The starting design is a 79-residue minibinder that rests its first and third helices against a largely helical, hydrophobic patch on a DUF7793 domain-containing protein from a Flavobacteriales bacterium.

Target sequence: MEQQETRSALVQRVSADLVVCRYKPGAVVDAGSIKENLQARLEFHGSEPYGVVGIFPEDVEFDMSVLDKDHYTKPVLTDVTQVLALVAHGELFDTIARMYLAMHPTKFASQVFRMEHDAFFWVNSRISEWHEKNSTGEARRVLG

Starting binder sequence: NELEELAEELINILIARRSGKIKSKDEPDLIEKTFKRAKKAIKRYEKRIEDDDDVSKEDRLLLRIMKRFLKKLEKIFKK

The predicted pose of the binder on its target:
Amino acid sequence: MEQQETRSALVQRVSADLVVCRYKPGAVVDAGSIKENLQARLEFHGSEPYGVVGIFPEDVEFDMSVLDKDHYTKPVLTDVTQVLALVAHGELFDTIARMYLAMHPTKFASQVFRMEHDAFFWVNSRISEWHEKNSTGEARRVLG
Amino acid sequence: NELEELAEELINILIARRSGKIKSKDEPDLIEKTFKRAKKAIKRYEKRIEDDDDVSKEDRLLLRIMKRFLKKLEKIFKK
Repeated sequence: MEQQETRSALVQRVSADLVVCRYKPGAVVDAGSIKENLQARLEFHGSEPYGVVGIFPEDVEFDMSVLDKDHYTKPVLTDVTQVLALVAHGELFDTIARMYLAMHPTKFASQVFRMEHDAFFWVNSRISEWHEKNSTGEARRVLG
Repeated sequence: NELEELAEELINILIARRSGKIKSKDEPDLIEKTFKRAKKAIKRYEKRIEDDDDVSKEDRLLLRIMKRFLKKLEKIFKK
């Protein structure tokens, strides 16, 4: 229902449980574009957690600034993000995305996929598990 | 290609370290050999670029990323 278009992507809340960030053809993925797309998610109504699928076209361009920092440092982002799937249609971005996640591990489950349907299946499975756990009234404890 | 394969190996080493499957003392020879192979590959590609050899834009970007990634790995796995 809710969506926002940024310069690099269409960020869409496709259901209460799922946000899709689909990068535009030829988009440049850098620290700024990531920040814009993360901010777009925060403008969606509600504070309920959701899964995220980020989809990158094969011709996406990547800037080194992406690897320089952890983009998920704000608690508000980690609180609303239950899982993160990144869909990389090309070998280069698949490698870059996996390097990013290895360098900057997230508190939520995250994984890189080559096919959209695998990512959606994985995210939906994780959302189902979260709902089953959350239906008992338990809040996820973050302390380790 | 060779850079992509090495990137995969380095990624898997870091993931294994963070998951507790590898500690720095458990497989030091394997990790050291992989870092050496990555350094050698980086030098070969840098020389190809210097010689204006046919190195793709994608491989040039991956090379820069690999150098940065390897530096972080060396810090993580140092004594």

On binder helix 1, E8 forms a salt bridge with target R98, I11 and L14 cover target R98, M99 and A102, and R18 hydrogen-bonds to the backbone of target A102 and M103. Binder E4 lies near target E91. Binder helix 3 runs from target L92 across F62, M64, I96 and M99 to M103, with binder R68 paired to target D68.

All structures and outcomes here are computed, with no assay behind them. Each step mutates the binder and is compared with the best design so far, and its mutations are kept only where stated.

If L62V is made, the binder is predicted to bind the target worse. On helix 3, leucine sits against target L92, while the shorter valine only grazes it. Binder I11 picks up target A102, but the lost hydrophobic contact probably matters more.

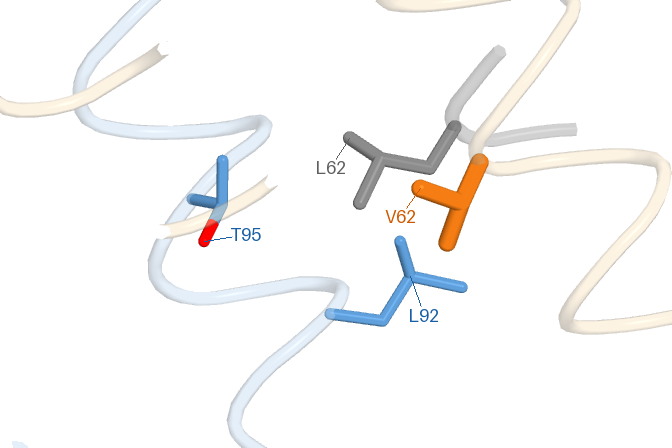
Binder L62V beside target L92 and T95, with the old side chain gray, the new one orange and target residues blue. Dashes in these pictures mark polar contacts in a single prediction; the description keeps to bonds found in a majority of the models.

The E58D, L73V mutant looks like an improvement in the prediction and becomes the best design so far. Both sites are on helix 3. Aspartate touches target L92 as glutamate did, position 73 has no lasting target contact either way, and binder M66 loses target M99. These contacts do not explain the gain.

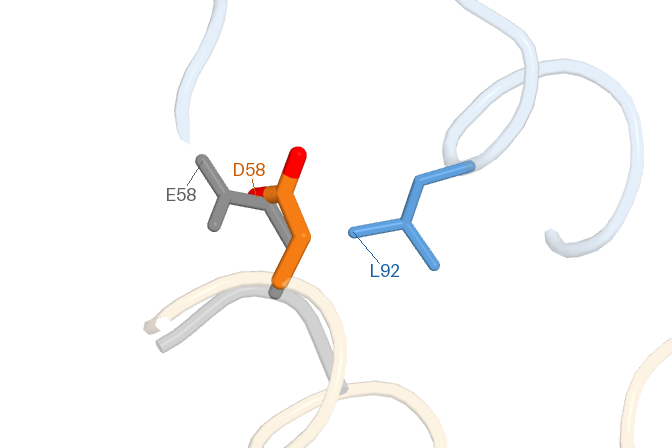
Binder E58D beside target L92.

Introduced into helix 3, F69T gives a lower predicted affinity. Threonine still reaches target M99 and M103, but a small polar group probably covers these methionines less well than a phenyl ring. Binder I65 also loses target M99, and binder R18 its hydrogen bond to target A102.

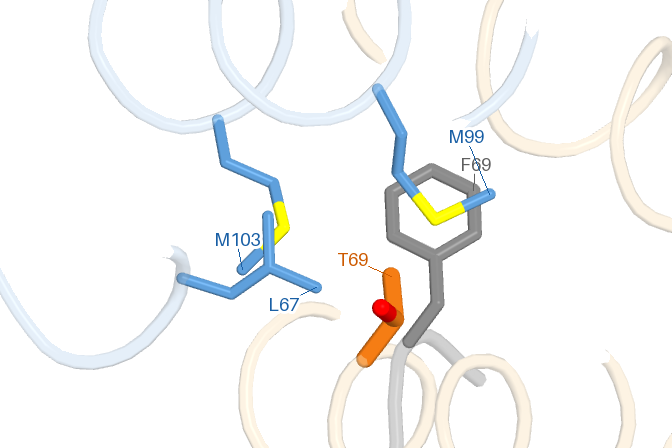
Binder F69T with target L67, M99 and M103.

Following E8Q and K57E, the binder is expected to bind less tightly. Neutral glutamine gives up the salt bridge to target R98, and binder R18 loses its bond to target A102, although binder M66 regains target M99. Position 57 stays off the target, so the missing charge pair is a plausible cause, though it is not isolated.

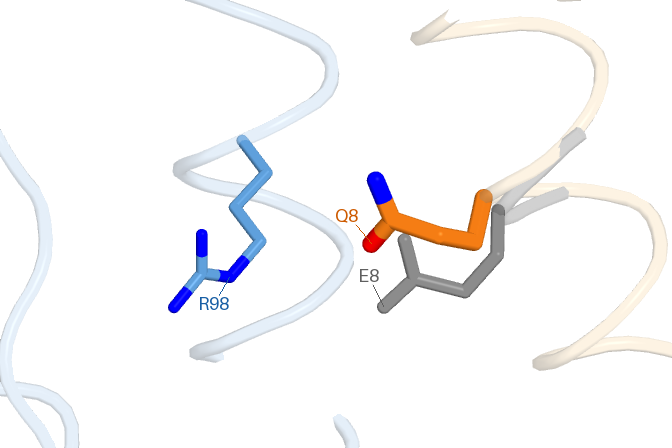
Binder E8Q beside target R98.

With L14F and R64L, the binder is predicted to bind worse. Phenylalanine keeps leucine's contacts with target A102 and M103, and the new leucine on helix 3 settles against target M64, which arginine only brushed. Nothing here accounts for the drop or shows which mutation causes it.

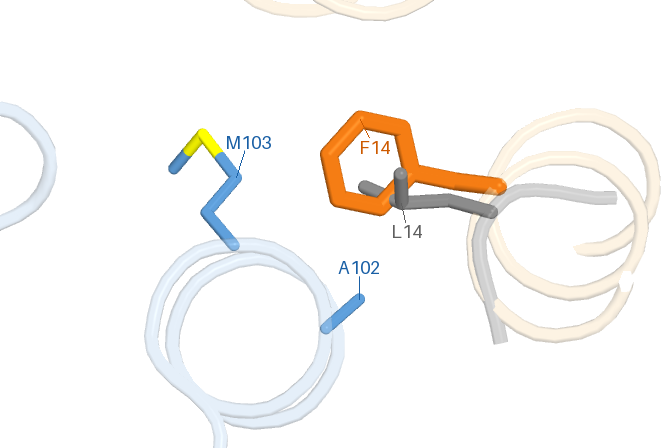
Binder L14F with target A102 and M103.

The D58E mutant looks like a wash in the model. Either acid lies against target L92. Since restoring glutamate costs nothing evident, the earlier gain may owe more to L73V, acting indirectly.

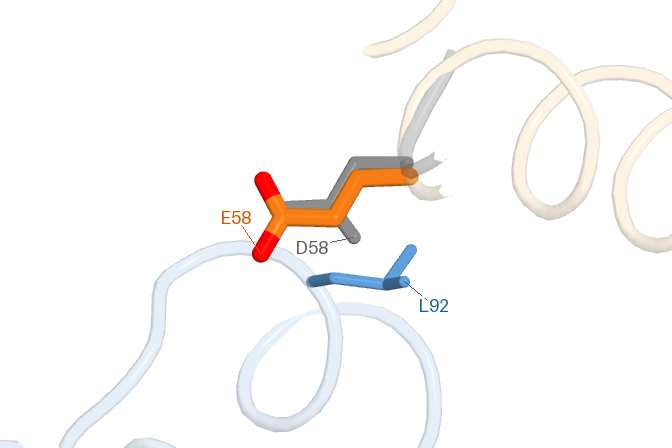
Binder D58E beside target L92.

Introduced together on helix 1, E4D and L14M leave the predicted affinity about the same. Aspartate keeps a negative charge next to target E91, so the likely repulsion remains. Methionine holds target A102 but not M103, while binder M66 regains target M99.

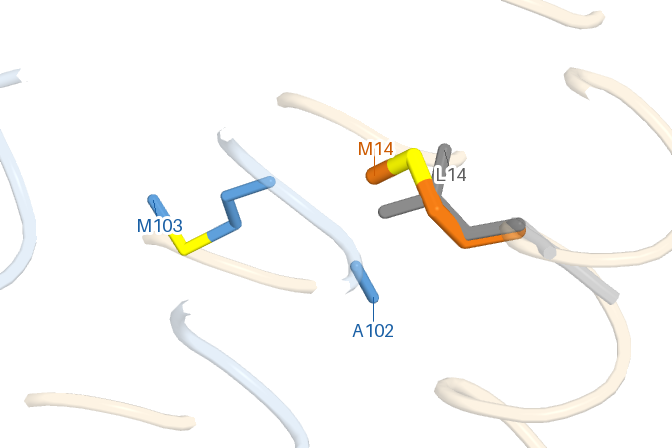
Binder L14M with target A102 and M103.

Following K72R, the binder is expected to bind about as tightly as the best design so far. Both residues offer a positive tip and an aliphatic stem, and both lean from helix 3 onto target M103.

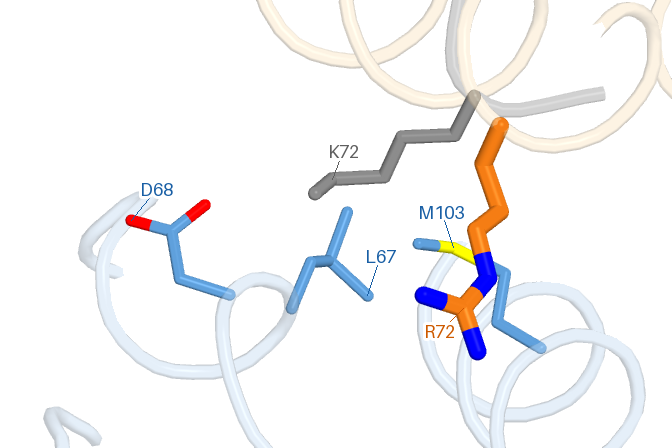
Binder K72R with target L67, D68 and M103.

If I11E and L14V are made, the binder is predicted to bind far worse. Glutamate at 11 forms a salt bridge with target R98, but binder E8 loses its own, and isoleucine's contact with target M99 disappears. Valine at 14 leaves target M103 and scarcely reaches A102, which binder F69 now touches. The pair probably strips helix 1 of much of its hydrophobic grip for no extra charge pairing.

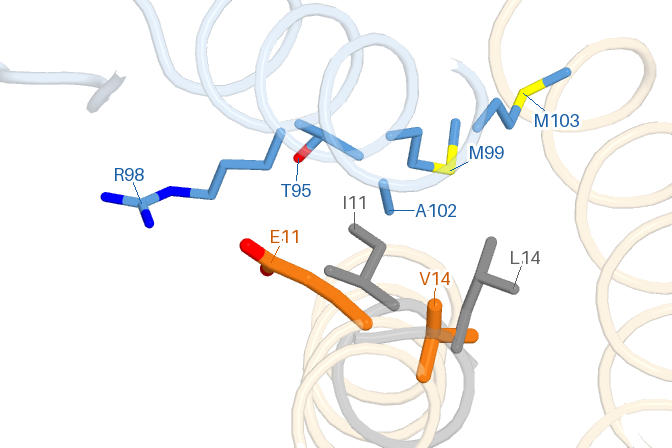
Binder I11E and L14V with target T95, R98, M99, A102 and M103.

The L14F, I65F mutant comes out about even in the prediction. Position 14 keeps its partners. On helix 3, F65 retains target F62, M64 and I96 and trades M99 for L67, while binder E4 and L62 pick up target E91 and T95, respectively. Either both rings are tolerated or their effects cancel.

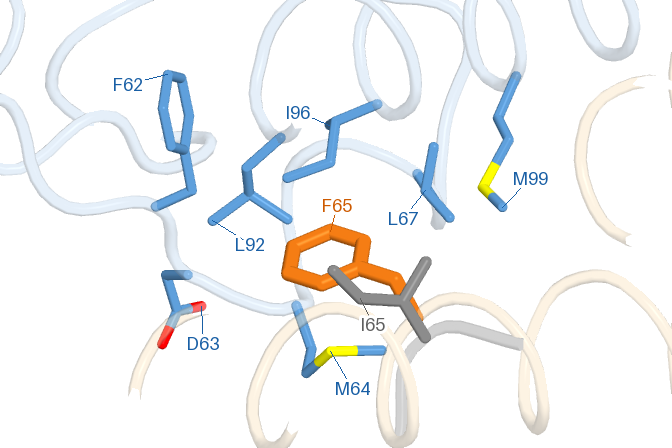
Binder I65F with target F62, D63, M64, L67, L92, I96 and M99.

Introduced into the binder, D58S conserves the predicted affinity. Serine has no charge and hardly reaches target L92, which suggests that position 58 contributes little.

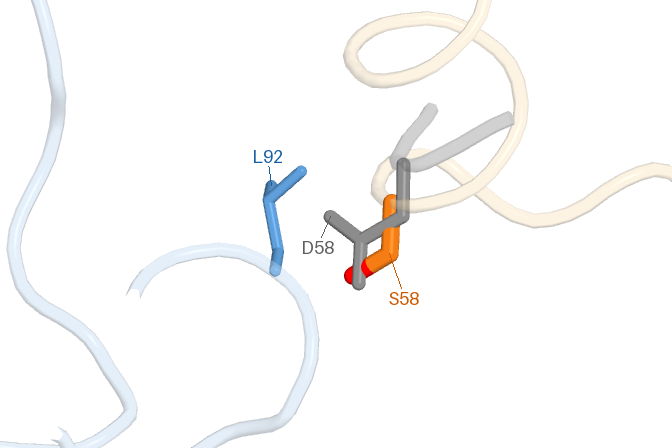
Binder D58S beside target L92.

Following R64E, the binder is expected to bind about as tightly as before. Glutamate rests more fully on target M64 than arginine does. Neither forms a salt bridge with the target, which may be why reversing the charge matters so little.

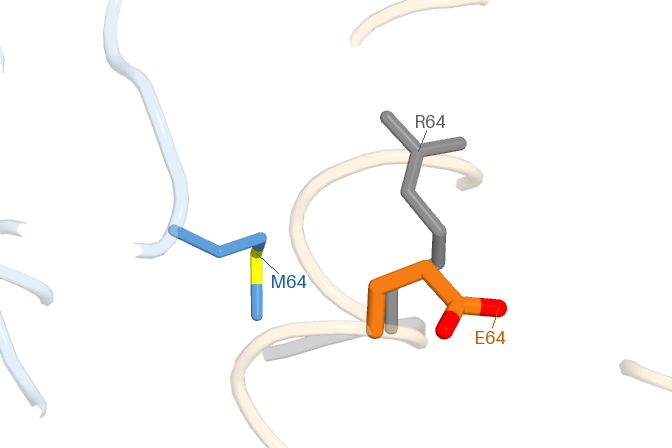
Binder R64E beside target M64.

If E4Y is made, the binder is predicted to bind far better, and this becomes the best design so far. Glutamate placed a like charge beside target E91. Tyrosine removes it and lays a ring across target E91, L92 and T95, while binder M66 regains target M99. Relieved repulsion and new packing probably both help, which fits the lack of gain when this position held aspartate.

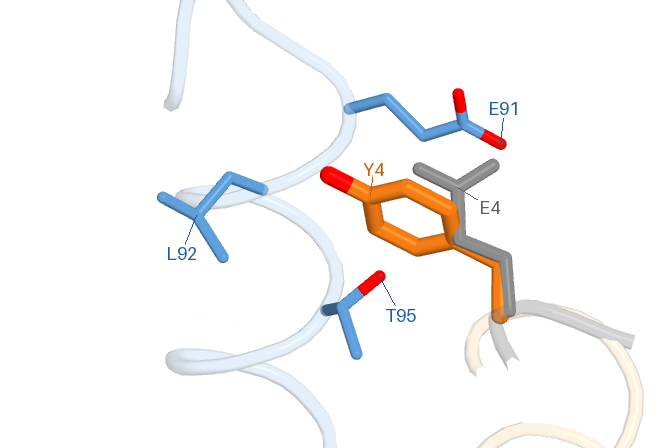
Binder E4Y with target E91, L92 and T95.

The L14D, R18E mutant looks like a large step backward in the model. Aspartate loses target M103 and nearly loses A102, and glutamate all but leaves target P105. Binder L62 also comes off target L92, though binder L61 and F69 gain target F62 and A102, respectively. Acids probably suit this nonpolar helix end poorly, since its exposed backbone carbonyls favor positive charge, but the two effects cannot be separated.

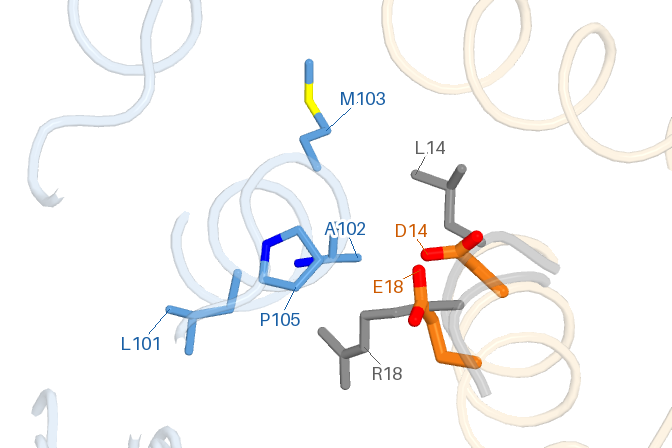
Binder L14D and R18E with target L101, A102, M103 and P105.

Introduced into the binder, E8D leaves the computed affinity about unchanged. The shorter acid still forms the salt bridge with target R98. Alongside the E8Q result, this suggests that charge matters more here than length.

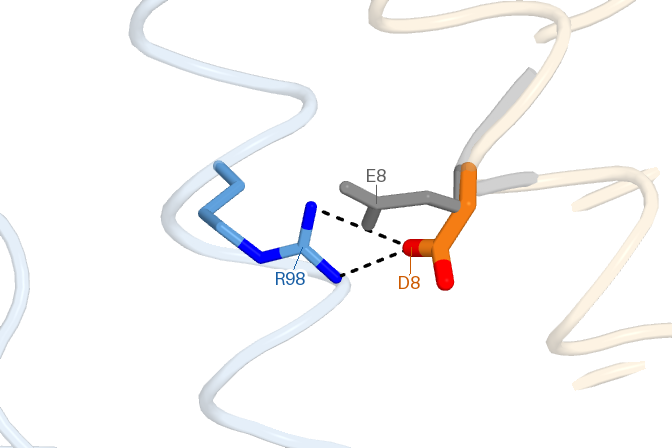
Binder E8D beside target R98.

Following R18Y and R68K, the binder is expected to bind less tightly. Tyrosine keeps the contact with target P105. Lysine stays on target M64 but lacks arginine's salt bridge to target D68. That lost pair may explain the decline, although R18Y could contribute.

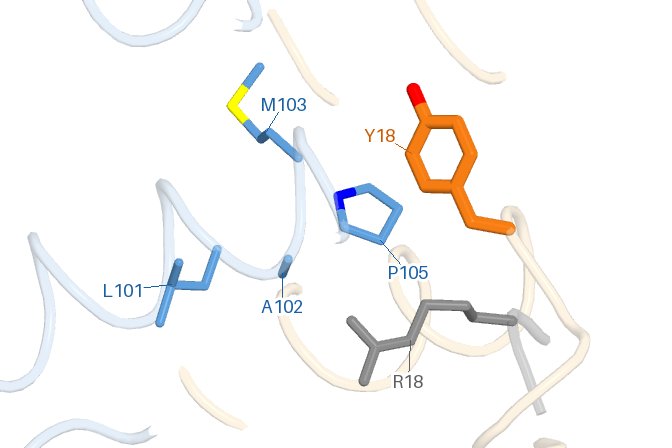
Binder R18Y with target L101, A102, M103 and P105.

If F69W is made, the binder is predicted to bind worse. Tryptophan meets the same target M99 and M103, so the contacts give no clear reason. With threonine also worse, the site may prefer phenylalanine's size and shape.

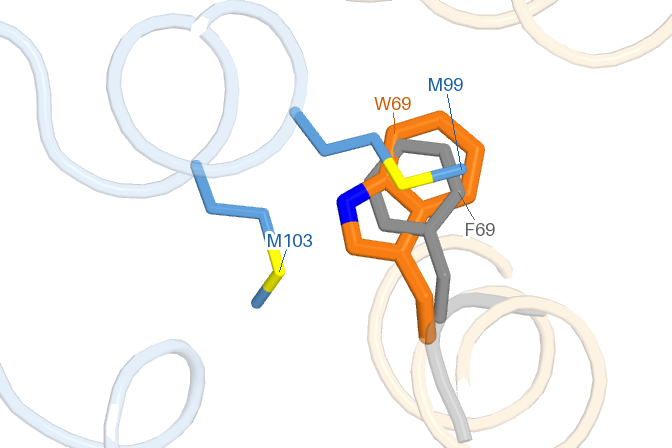
Binder F69W with target M99 and M103.

The R64K mutant looks like a wash in the prediction. Lysine, like glutamate, makes fuller contact with target M64 than arginine does, again with no evident benefit.

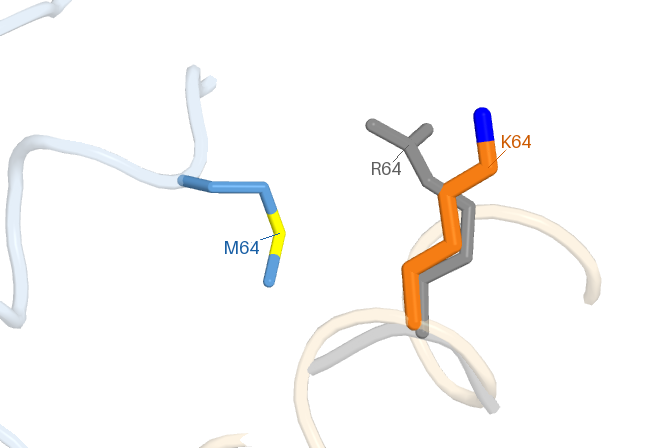
Binder R64K beside target M64.

Introduced into the binder, I65W improves the predicted affinity and is kept. Tryptophan retains isoleucine's contacts with target M64, I96 and M99 and extends to target F62, D63 and L67. Binder F69 and K72 also reach target L67, and binder Y4 gains a hydrogen bond to the backbone of target L92. The larger ring probably fills this site more completely, reaching L67 without giving up M99 as phenylalanine did.

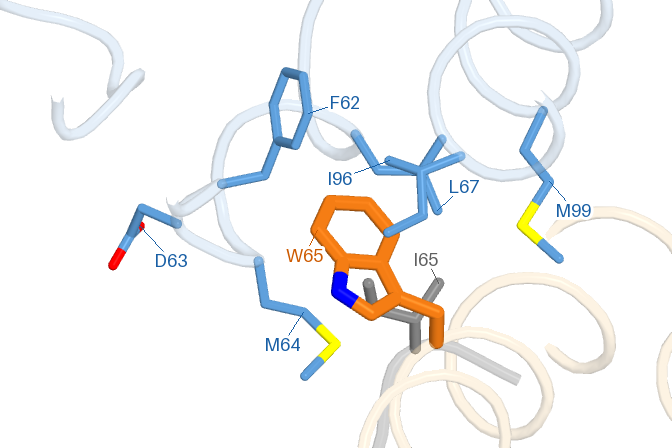
Binder I65W with target F62, D63, M64, L67, I96 and M99.

The best design overall carries E4Y, E58D, I65W and L73V. It is predicted to bind far better than the starting design, and its modelled interface is confident.

Final binder sequence: NELYELAEELINILIARRSGKIKSKDEPDLIEKTFKRAKKAIKRYEKRIEDDDDVSKDDRLLLRWMKRFLKKVEKIFKK

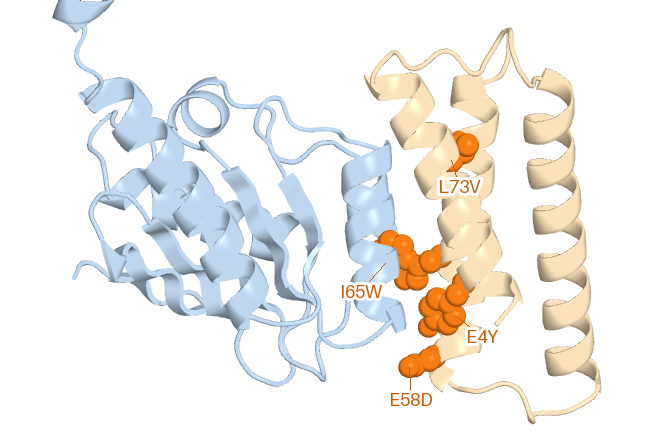
The whole final complex, with the target pale blue, the binder pale orange and side chains that differ from the start as orange spheres.

Against this target, the predictions favor broad hydrophobic coverage with charge pairs at its edges. The clearest gains come from aromatic binder residues: tyrosine at 4, over target E91, L92 and T95, and tryptophan at 65, spanning target F62, M64, L67, I96 and M99. Binder 69 does best as phenylalanine against target M99 and M103, and binder 62 prefers leucine to valine against target L92.

Steps with paired mutations suggest, less firmly, keeping sizeable nonpolar side chains at binder 11 and 14, an acid at 8 for target R98, arginine at 68 for target D68, and arginine at 18 by target A102 to P105. Binder 58 and 64 accept several polar or charged residues, and 72 takes lysine or arginine. The predictions disfavor an acid facing target E91, shrinking binder 62, resizing binder 69, and putting acids in place of the binder residues that cover target M99 to P105.